Side-chain swaps in a nanobody designed against a Streptomyces McjB-domain protein

The target is the microcin J25-processing protein McjB C-terminal domain-containing protein from Streptomyces.

Target sequence: MAGPAPLLTGARLTFRERCAARAAVAVARVLTALPPHRLCRLLERIRRGARSATAPEALRARHAVVTVSPHCAGDGCLPRSLATALLCRARGHWPQWCTGVRTAPFRTHAWVAVDGRPVGEPSDTAFYHRVLSVP

Starting nanobody, numbered sequentially along the chain: QLQLVESGGGLVQPGGSLRLSCEASGFILEYVVVYWYRQAPGKQRELVAFIVGKGDTNYADSVKGRFTISRDNAKNTVYLQMNSLRPEDTAIYYCVTVDVLSPEGELYWGKGTPVTVSS

This is the structural model for those sequences.
């Protein structure tokens, strides 16, 4: 029975996958310095030509990012979301990149989504009001 | 550099109307969330309304149906239309924004514009 047990231990990234994820994280860190309008316009240009990611594709990219970056695995939602989208782009597709806010308590968050549904995020992510989205 | 400037406050009789404006420099308001807060003397600041992203709006229960928040992207300005004003609406009104890319979610406050509703 095809339990993809080796795939379920997906902590084993190939050397190539680790390098790609690390590069995506490095680029994402630089992008976090941009003001919101410039970041959105740049991501729109980067996205150009890509097909929509599937949820498994976005989740695999997210997993690679959190595997190589403790910051992205923890509190670093903005670089995690950016690196995930960039890694998807390098693979020929694009998830929806999103940021949002909630008011009680006040919080900001960043994530990727497919068909409007956050990928790899806690269910309370649905309570955030989206502020930025590409697409 | 980064500034929010409120205007449009003043003295008005109960039942009257005012329109507050919040003009920004250093922010493009279409790409941030904009809140209106108010603070009456001796009271805590309270959220009145906010507008996000593509124009989604939210209001405190105490002002629903009387106040309307809107945004003019060409003028980089957010408005609060206040109708059917009551004495309990007397407060200093603040325009507030947050950079959603900031991990701390730091709020940026305007200087405030006073509104007095009194006979």
């Amino acid at each position: 029975m095809a339990g993809p047990a080796p795939l379920l231990t997906g902590a084993r990234l190939t050397f190539r996958e680790r390098c790609a994820a690390r590069a995506a994280v490095a680029v994402a860190r630089v992008l976090t310095a941009l003001p919101p309008h410039r970041l959105c316009r740049l991501l729109e240009r980067i996205r150009r030509g890509a097909r929509s990611a599937t949820a498994p594709e976005a989740l695999r990219a997210r997993h690679a990012v959190v595997t190589v970056s403790p910051h992205c695995a923890g509190d670093g939602c903005l670089p995690r979301s950016l690196a995930t989208a960039l890694l998807c782009r390098a693979r020929g597709h694009w998830p929806q990149w999103c940021t949002g806010v909630r008011t009680a308590p006040f919080r900001t968050h960043a994530w990727v989504a497919v068909d409007g549904r956050p990928v790899g995020e806690p269910s309370d992510t649905a309570f955030y009001h989206r502020v930025l989205s590409v697409p | 550099q980064l500034q929010l400037v409120e205007s449009g406050g003043g003295l008005v009789q109960p039942g009257g109307s005012l329109r507050l404006s919040c003009e920004a420099s250093g922010f493009i308001l279409e790409y941030v969330v904009v809140y209106w807060y108010r603070q009456a003397p001796g009271k805590q600041r309270e959220l009145v309304a906010f507008i996000v992203g593509k124009g989604d709006t939210n209001y405190a229960d105490s002002v629903k149906g009387r106040f309307t928040i809107s945004r003019d992207n060409a003028k980089n300005t957010v408005y609060l239309q206040m109708n059917s004003l009551r004495p309990e609406d007397t407060a200093i009104y603040y325009c507030v924004t947050v950079d959603v890319l900031s991990p701390e979610g730091e709020l940026y406050w305007g200087k405030g514009t006073p509104v007095t509703v009194s006979s």

All structures and binding outcomes here are computed predictions, and none has been measured experimentally.

The first mutant swaps Y to N at position 31, in CDR1, and scores far below the starting design. Binder Y31 lies against target P36, H37, C40 and L132, whereas with N31 the nanobody has no reliable placement. A small polar amide probably cannot cover this largely nonpolar patch. The starting sequence remains the working design, the base for further swaps.

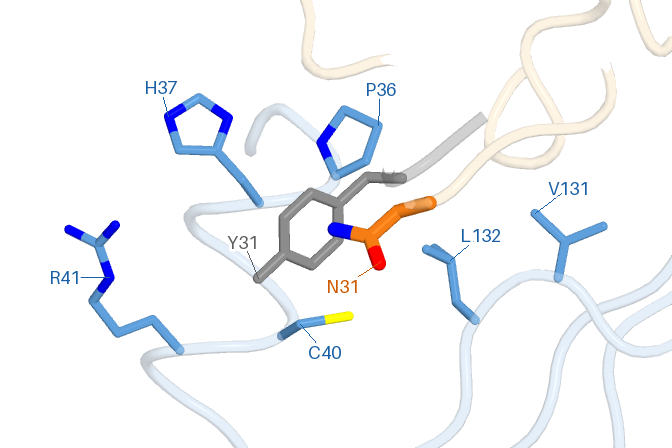
Y to N at position 31, with the old side chain gray, the new one orange, and target P36, H37, C40, R41, V131 and L132 blue. Here and below, any dashes link polar atoms that lie close in one sampled model; the text goes by what most predictions agree on, which may be fewer bonds.

Swapping G to F at position 105, in CDR3, leaves predicted binding about the same. The glycine only grazes target F106 and T108, while the ring rests against both and against target R107. The added contact brings no evident benefit, and the swap is not kept.

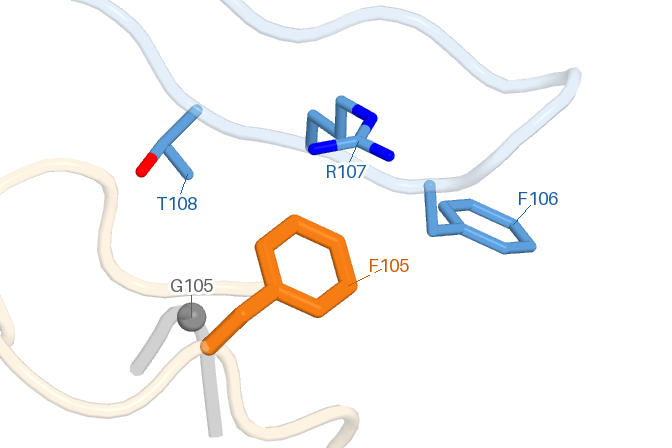
G to F at position 105, beside target F106, R107 and T108.

With Y to H at position 31, predicted affinity falls sharply. No dependable binding arrangement replaces the one tyrosine supports at target P36, H37, C40 and L132. Histidine is aromatic but smaller and more polar, so a ring alone seems insufficient.

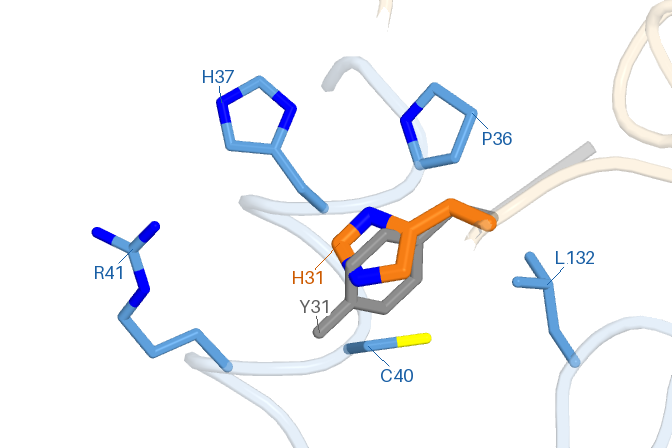
Y to H at position 31, near target P36, H37, C40, R41 and L132.

The swap of Y to S at position 31 is predicted to impair binding severely, and the geometry of the complex again becomes uncertain. Serine retains a hydroxyl without the ring, suggesting that tyrosine's value lies in its broad packing surface. The working design keeps Y31.

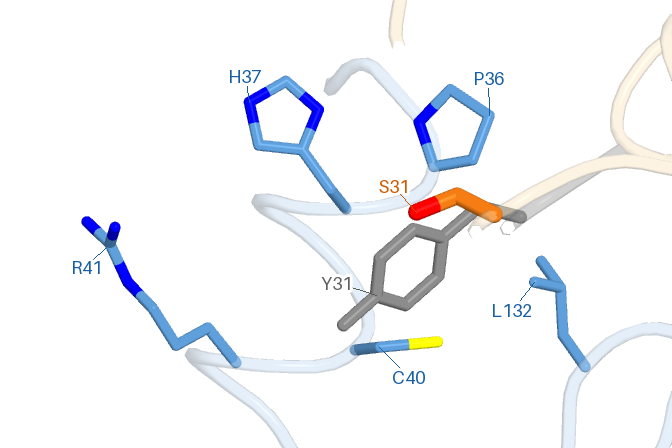
Y to S at position 31, with target P36, H37, C40, R41 and L132.

A CDR3 mutant combining V to F at position 98 and V to M at position 100 scores below the working design and is dropped. Binder F98 keeps the contact with target F106 and adds T108. Binder M100 still meets target V131 but trades V101 and L132 for T99, G100 and T108. Losing that hydrophobic packing may be costly, though neither swap is tested alone.

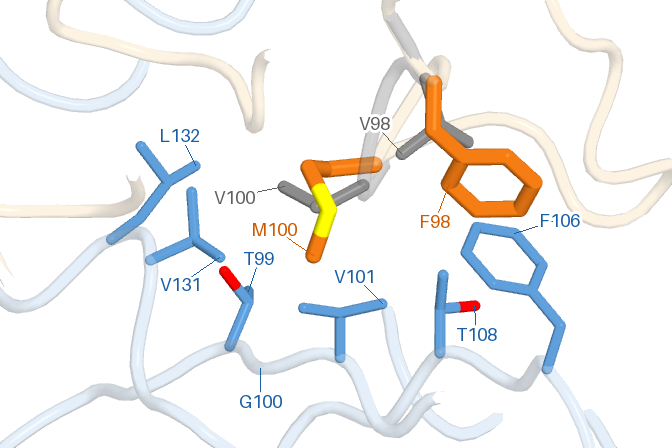
V to F at position 98 and V to M at position 100, with target T99, G100, V101, F106, T108, V131 and L132.

Changing V to I at position 52, in CDR2, makes little difference to predicted affinity. Isoleucine keeps valine's contact with target V131 and also reaches H129. Elsewhere, binder V33 gains target V131 while binder L101 loses target L132. These shifts may offset each other, and valine stays.

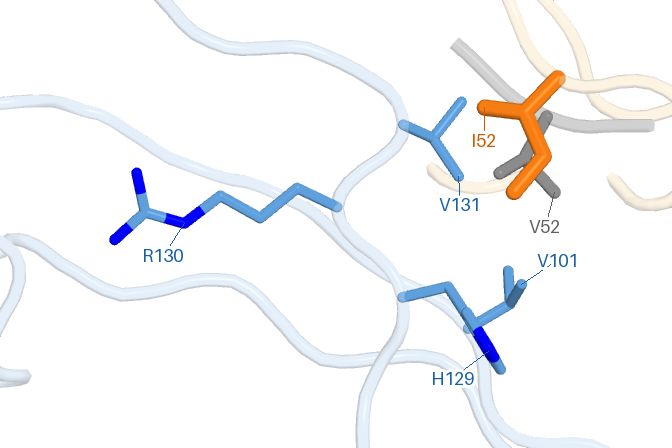
V to I at position 52, near target V101, H129, R130 and V131.

On swapping L to W at position 101, in CDR3, the modelled interaction gets much weaker. Leucine sits among target P36, L39, L78, W97 and L132. Tryptophan adds target P35 but loses W97, and binder V100 parts from target L132. The indole is probably too bulky for this hydrophobic site, so leucine is retained.

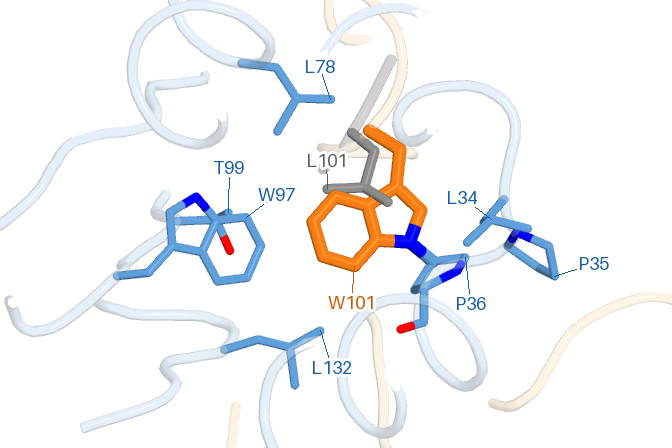
L to W at position 101, among target L34, P35, P36, L78, W97, T99 and L132.

The swap of V to N at position 98 is predicted to improve binding and enters the working design. Both side chains lie against target F106, and binder V33 picks up target V131. An amide can rest on an aromatic face and might alter how CDR3 sits, but the contacts do not clearly explain the gain.

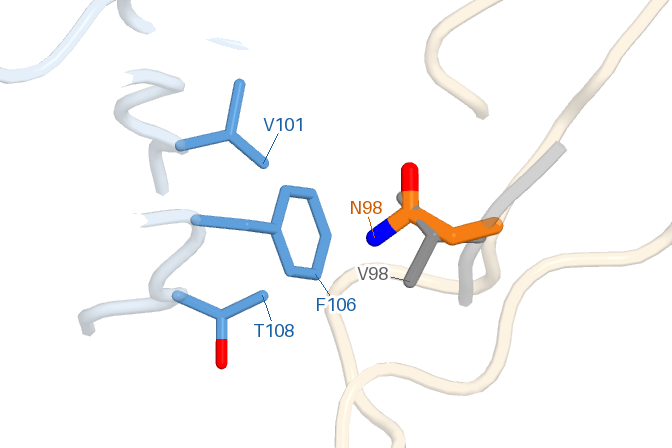
V to N at position 98, beside target V101, F106 and T108.

Pairing I to T at position 28, in CDR1, with G to A at position 53, in CDR2, makes predicted binding much weaker. Binder I28 leans on target H37, while T28 holds no lasting contact. Binder G53 only brushes target R130 and V131, while A53 presses against V131. Lost hydrophobic cover, crowding by the new methyl or reduced backbone freedom could each contribute. Neither swap is kept.

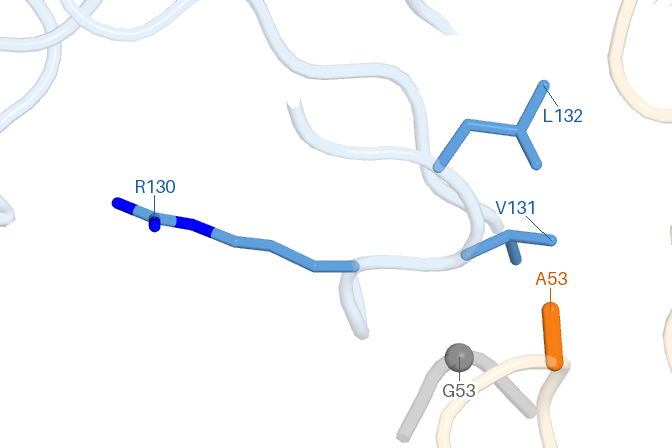
G to A at position 53, near target R130, V131 and L132.

The mutant with Y to F at position 31 scores level with the working design and is not adopted. Phenylalanine covers target P36, H37, C40 and L132 just as tyrosine does, which suggests that the hydroxyl is dispensable.

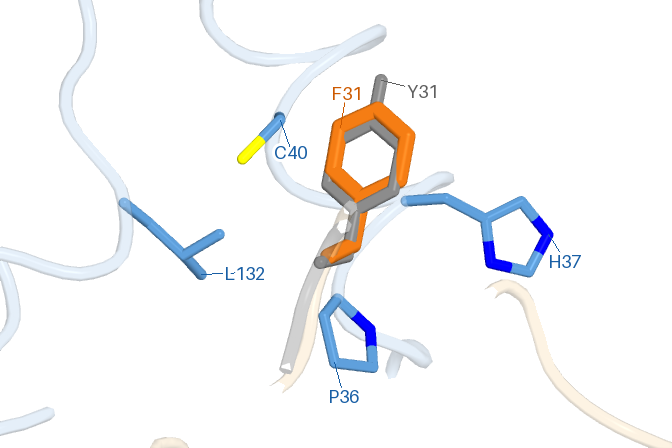
Y to F at position 31, with target P36, H37, C40 and L132.

Predicted affinity holds steady after V to F at position 52. The ring extends the contact from target V131 to H129 and R130. The position appears to accept larger hydrophobic residues without rewarding them, and the working design keeps V52.

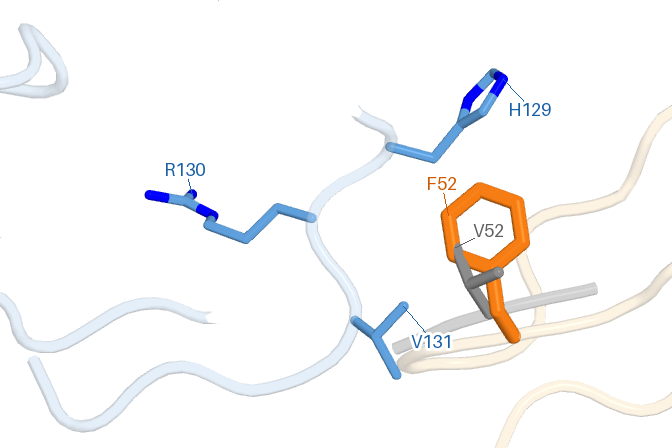
V to F at position 52, beside target H129, R130 and V131.

Combining Y to F at position 31 with L to R at position 107, in CDR3, raises predicted affinity, and both swaps are carried forward. Binder F31 keeps tyrosine's contacts, and binder R107 lies against target F106 as leucine did. Because F31 alone is neutral, the gain points to arginine, at least alongside F31. Its charged group may form a cation–π interaction with the target ring.

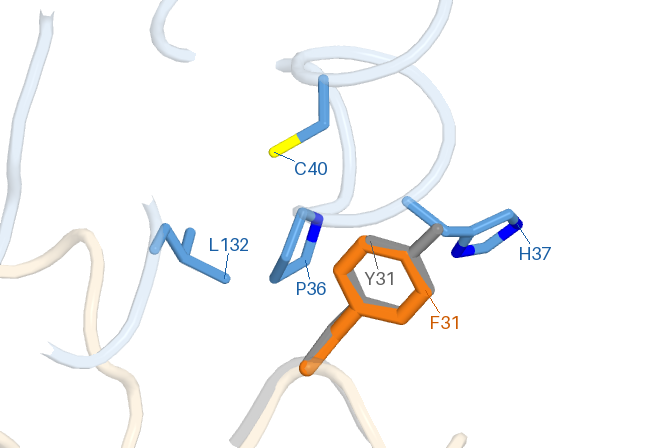
Y to F at position 31 in the double mutant, with target P36, H37, C40 and L132.

Swapping F to I at position 31 scores far below the working design and is rejected. The ring's fit against target P36, H37, C40 and L132 gives way to an uncertain placement of the nanobody. Hydrophobicity alone seems inadequate, perhaps because a branched chain lacks a wide, flat face.

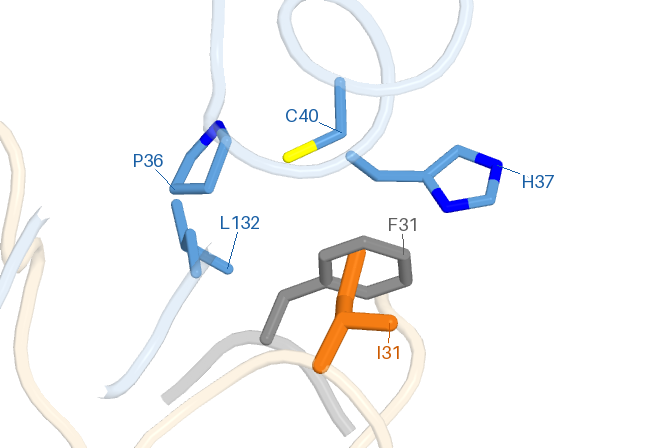
F to I at position 31, near target P36, H37, C40 and L132.

With V to P at position 33, in CDR1, the modelled interaction gets stronger, and this mutant becomes the working design. Proline touches target V101 and V131 as valine did, but other contacts shift. Binder Y35, V100 and L101 gain target T103, T99 and W97, respectively, while the backbone of binder S102 loses a hydrogen bond to target T108. Proline may restrain the backbone in a shape that seats the surrounding side chains better.

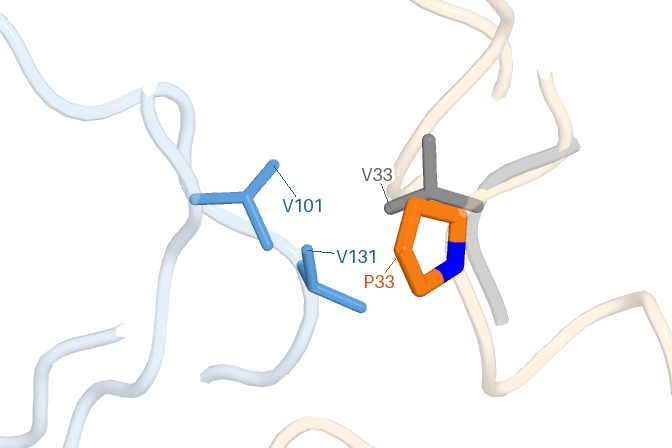
V to P at position 33, beside target V101 and V131.

A mutant with F to Y at position 31 and P to V at position 33 has weaker predicted binding and is set aside. Both positions keep their target partners, but binder Y35 loses target T103. This fits a benefit from proline, although a contribution from position 31 cannot be excluded.

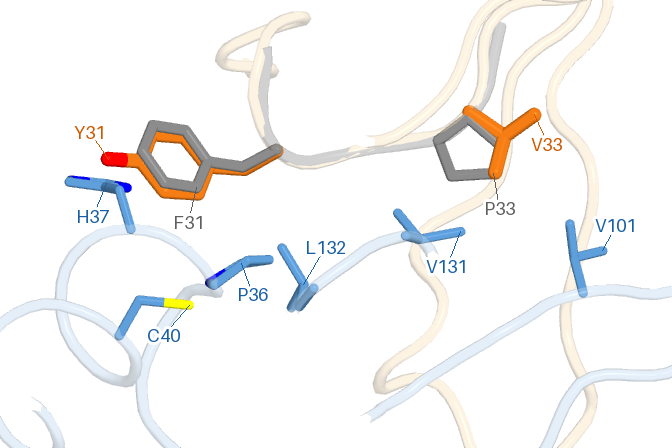
F to Y at position 31 and P to V at position 33, with target P36, H37, C40, V101, V131 and L132.

Changing F to V at position 50, in CDR2, is predicted to impair binding greatly. Phenylalanine spans target T103 and H129, whereas valine makes no persistent contact with the target. The shorter side chain probably cannot bridge the gap, and binder F50 stays.

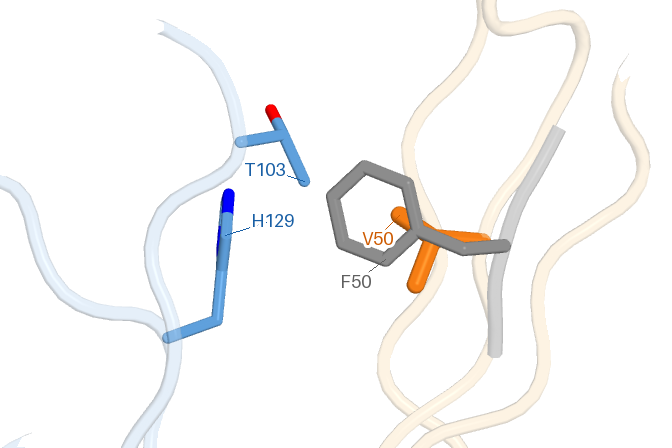
F to V at position 50, near target T103 and H129.

When F to Y at position 31 accompanies V to T at position 52, predicted affinity falls, and neither swap is kept. Both positions retain their contacts, and binder Y35 gains target F106. Threonine's hydroxyl may suit the nonpolar target V131 poorly, but the effects of the two swaps are not separated.

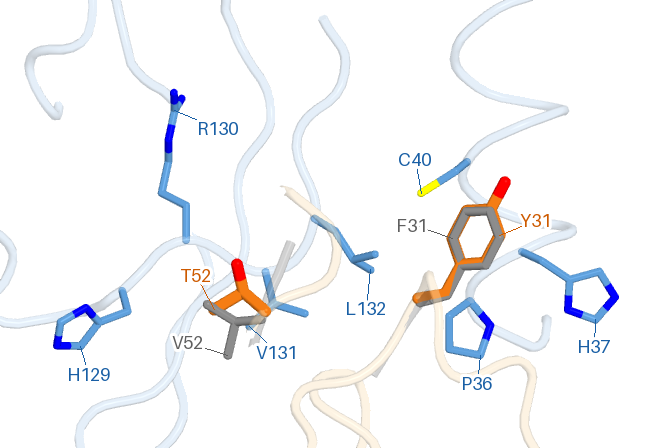
F to Y at position 31 and V to T at position 52, with target P36, H37, C40, H129, R130, V131 and L132.

The swap of R to N at position 107 weakens the modelled interaction and is discarded. Arginine lies against target F106, which asparagine only skims. Binder Y35 moves from target T103 to F106, and binder V100 loses target T99. Arginine's reach, its charge or both appear to matter.

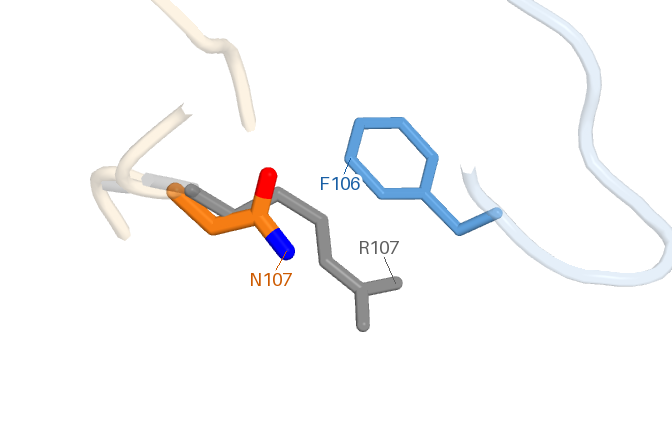
R to N at position 107, beside target F106.

The best design overall scores far above the start and has a confidently modelled interface. It carries Y to F at position 31, V to P at position 33, V to N at position 98 and L to R at position 107.

Final sequence: QLQLVESGGGLVQPGGSLRLSCEASGFILEFVPVYWYRQAPGKQRELVAFIVGKGDTNYADSVKGRFTISRDNAKNTVYLQMNSLRPEDTAIYYCVTNDVLSPEGERYWGKGTPVTVSS

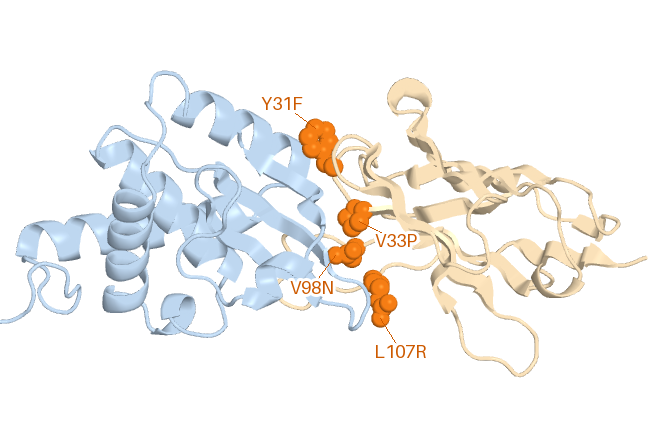
The final complex, with the target pale blue, the binder pale orange and side chains that differ from the start as orange spheres.

Against this target, the predictions favor a mostly hydrophobic interface with closely matched shapes. Binder position 31 needs F or Y over target P36, H37, C40 and L132. Position 101 favors leucine among target P36, L39, L78 and W97, and position 50 favors phenylalanine reaching target T103 and H129. Proline is preferred at position 33 beside target V101 and V131, as are asparagine at 98 and arginine at 107 against target F106. Position 52 accepts V, I or F.

The predictions argue against small, polar or branched replacements at binder position 31, tryptophan at 101, and short side chains at 50 or 107. Keeping binder I28, G53 and V100 looks prudent, though that evidence comes only from paired swaps. Added contact from larger residues at positions 52 and 105 brings no predicted gain.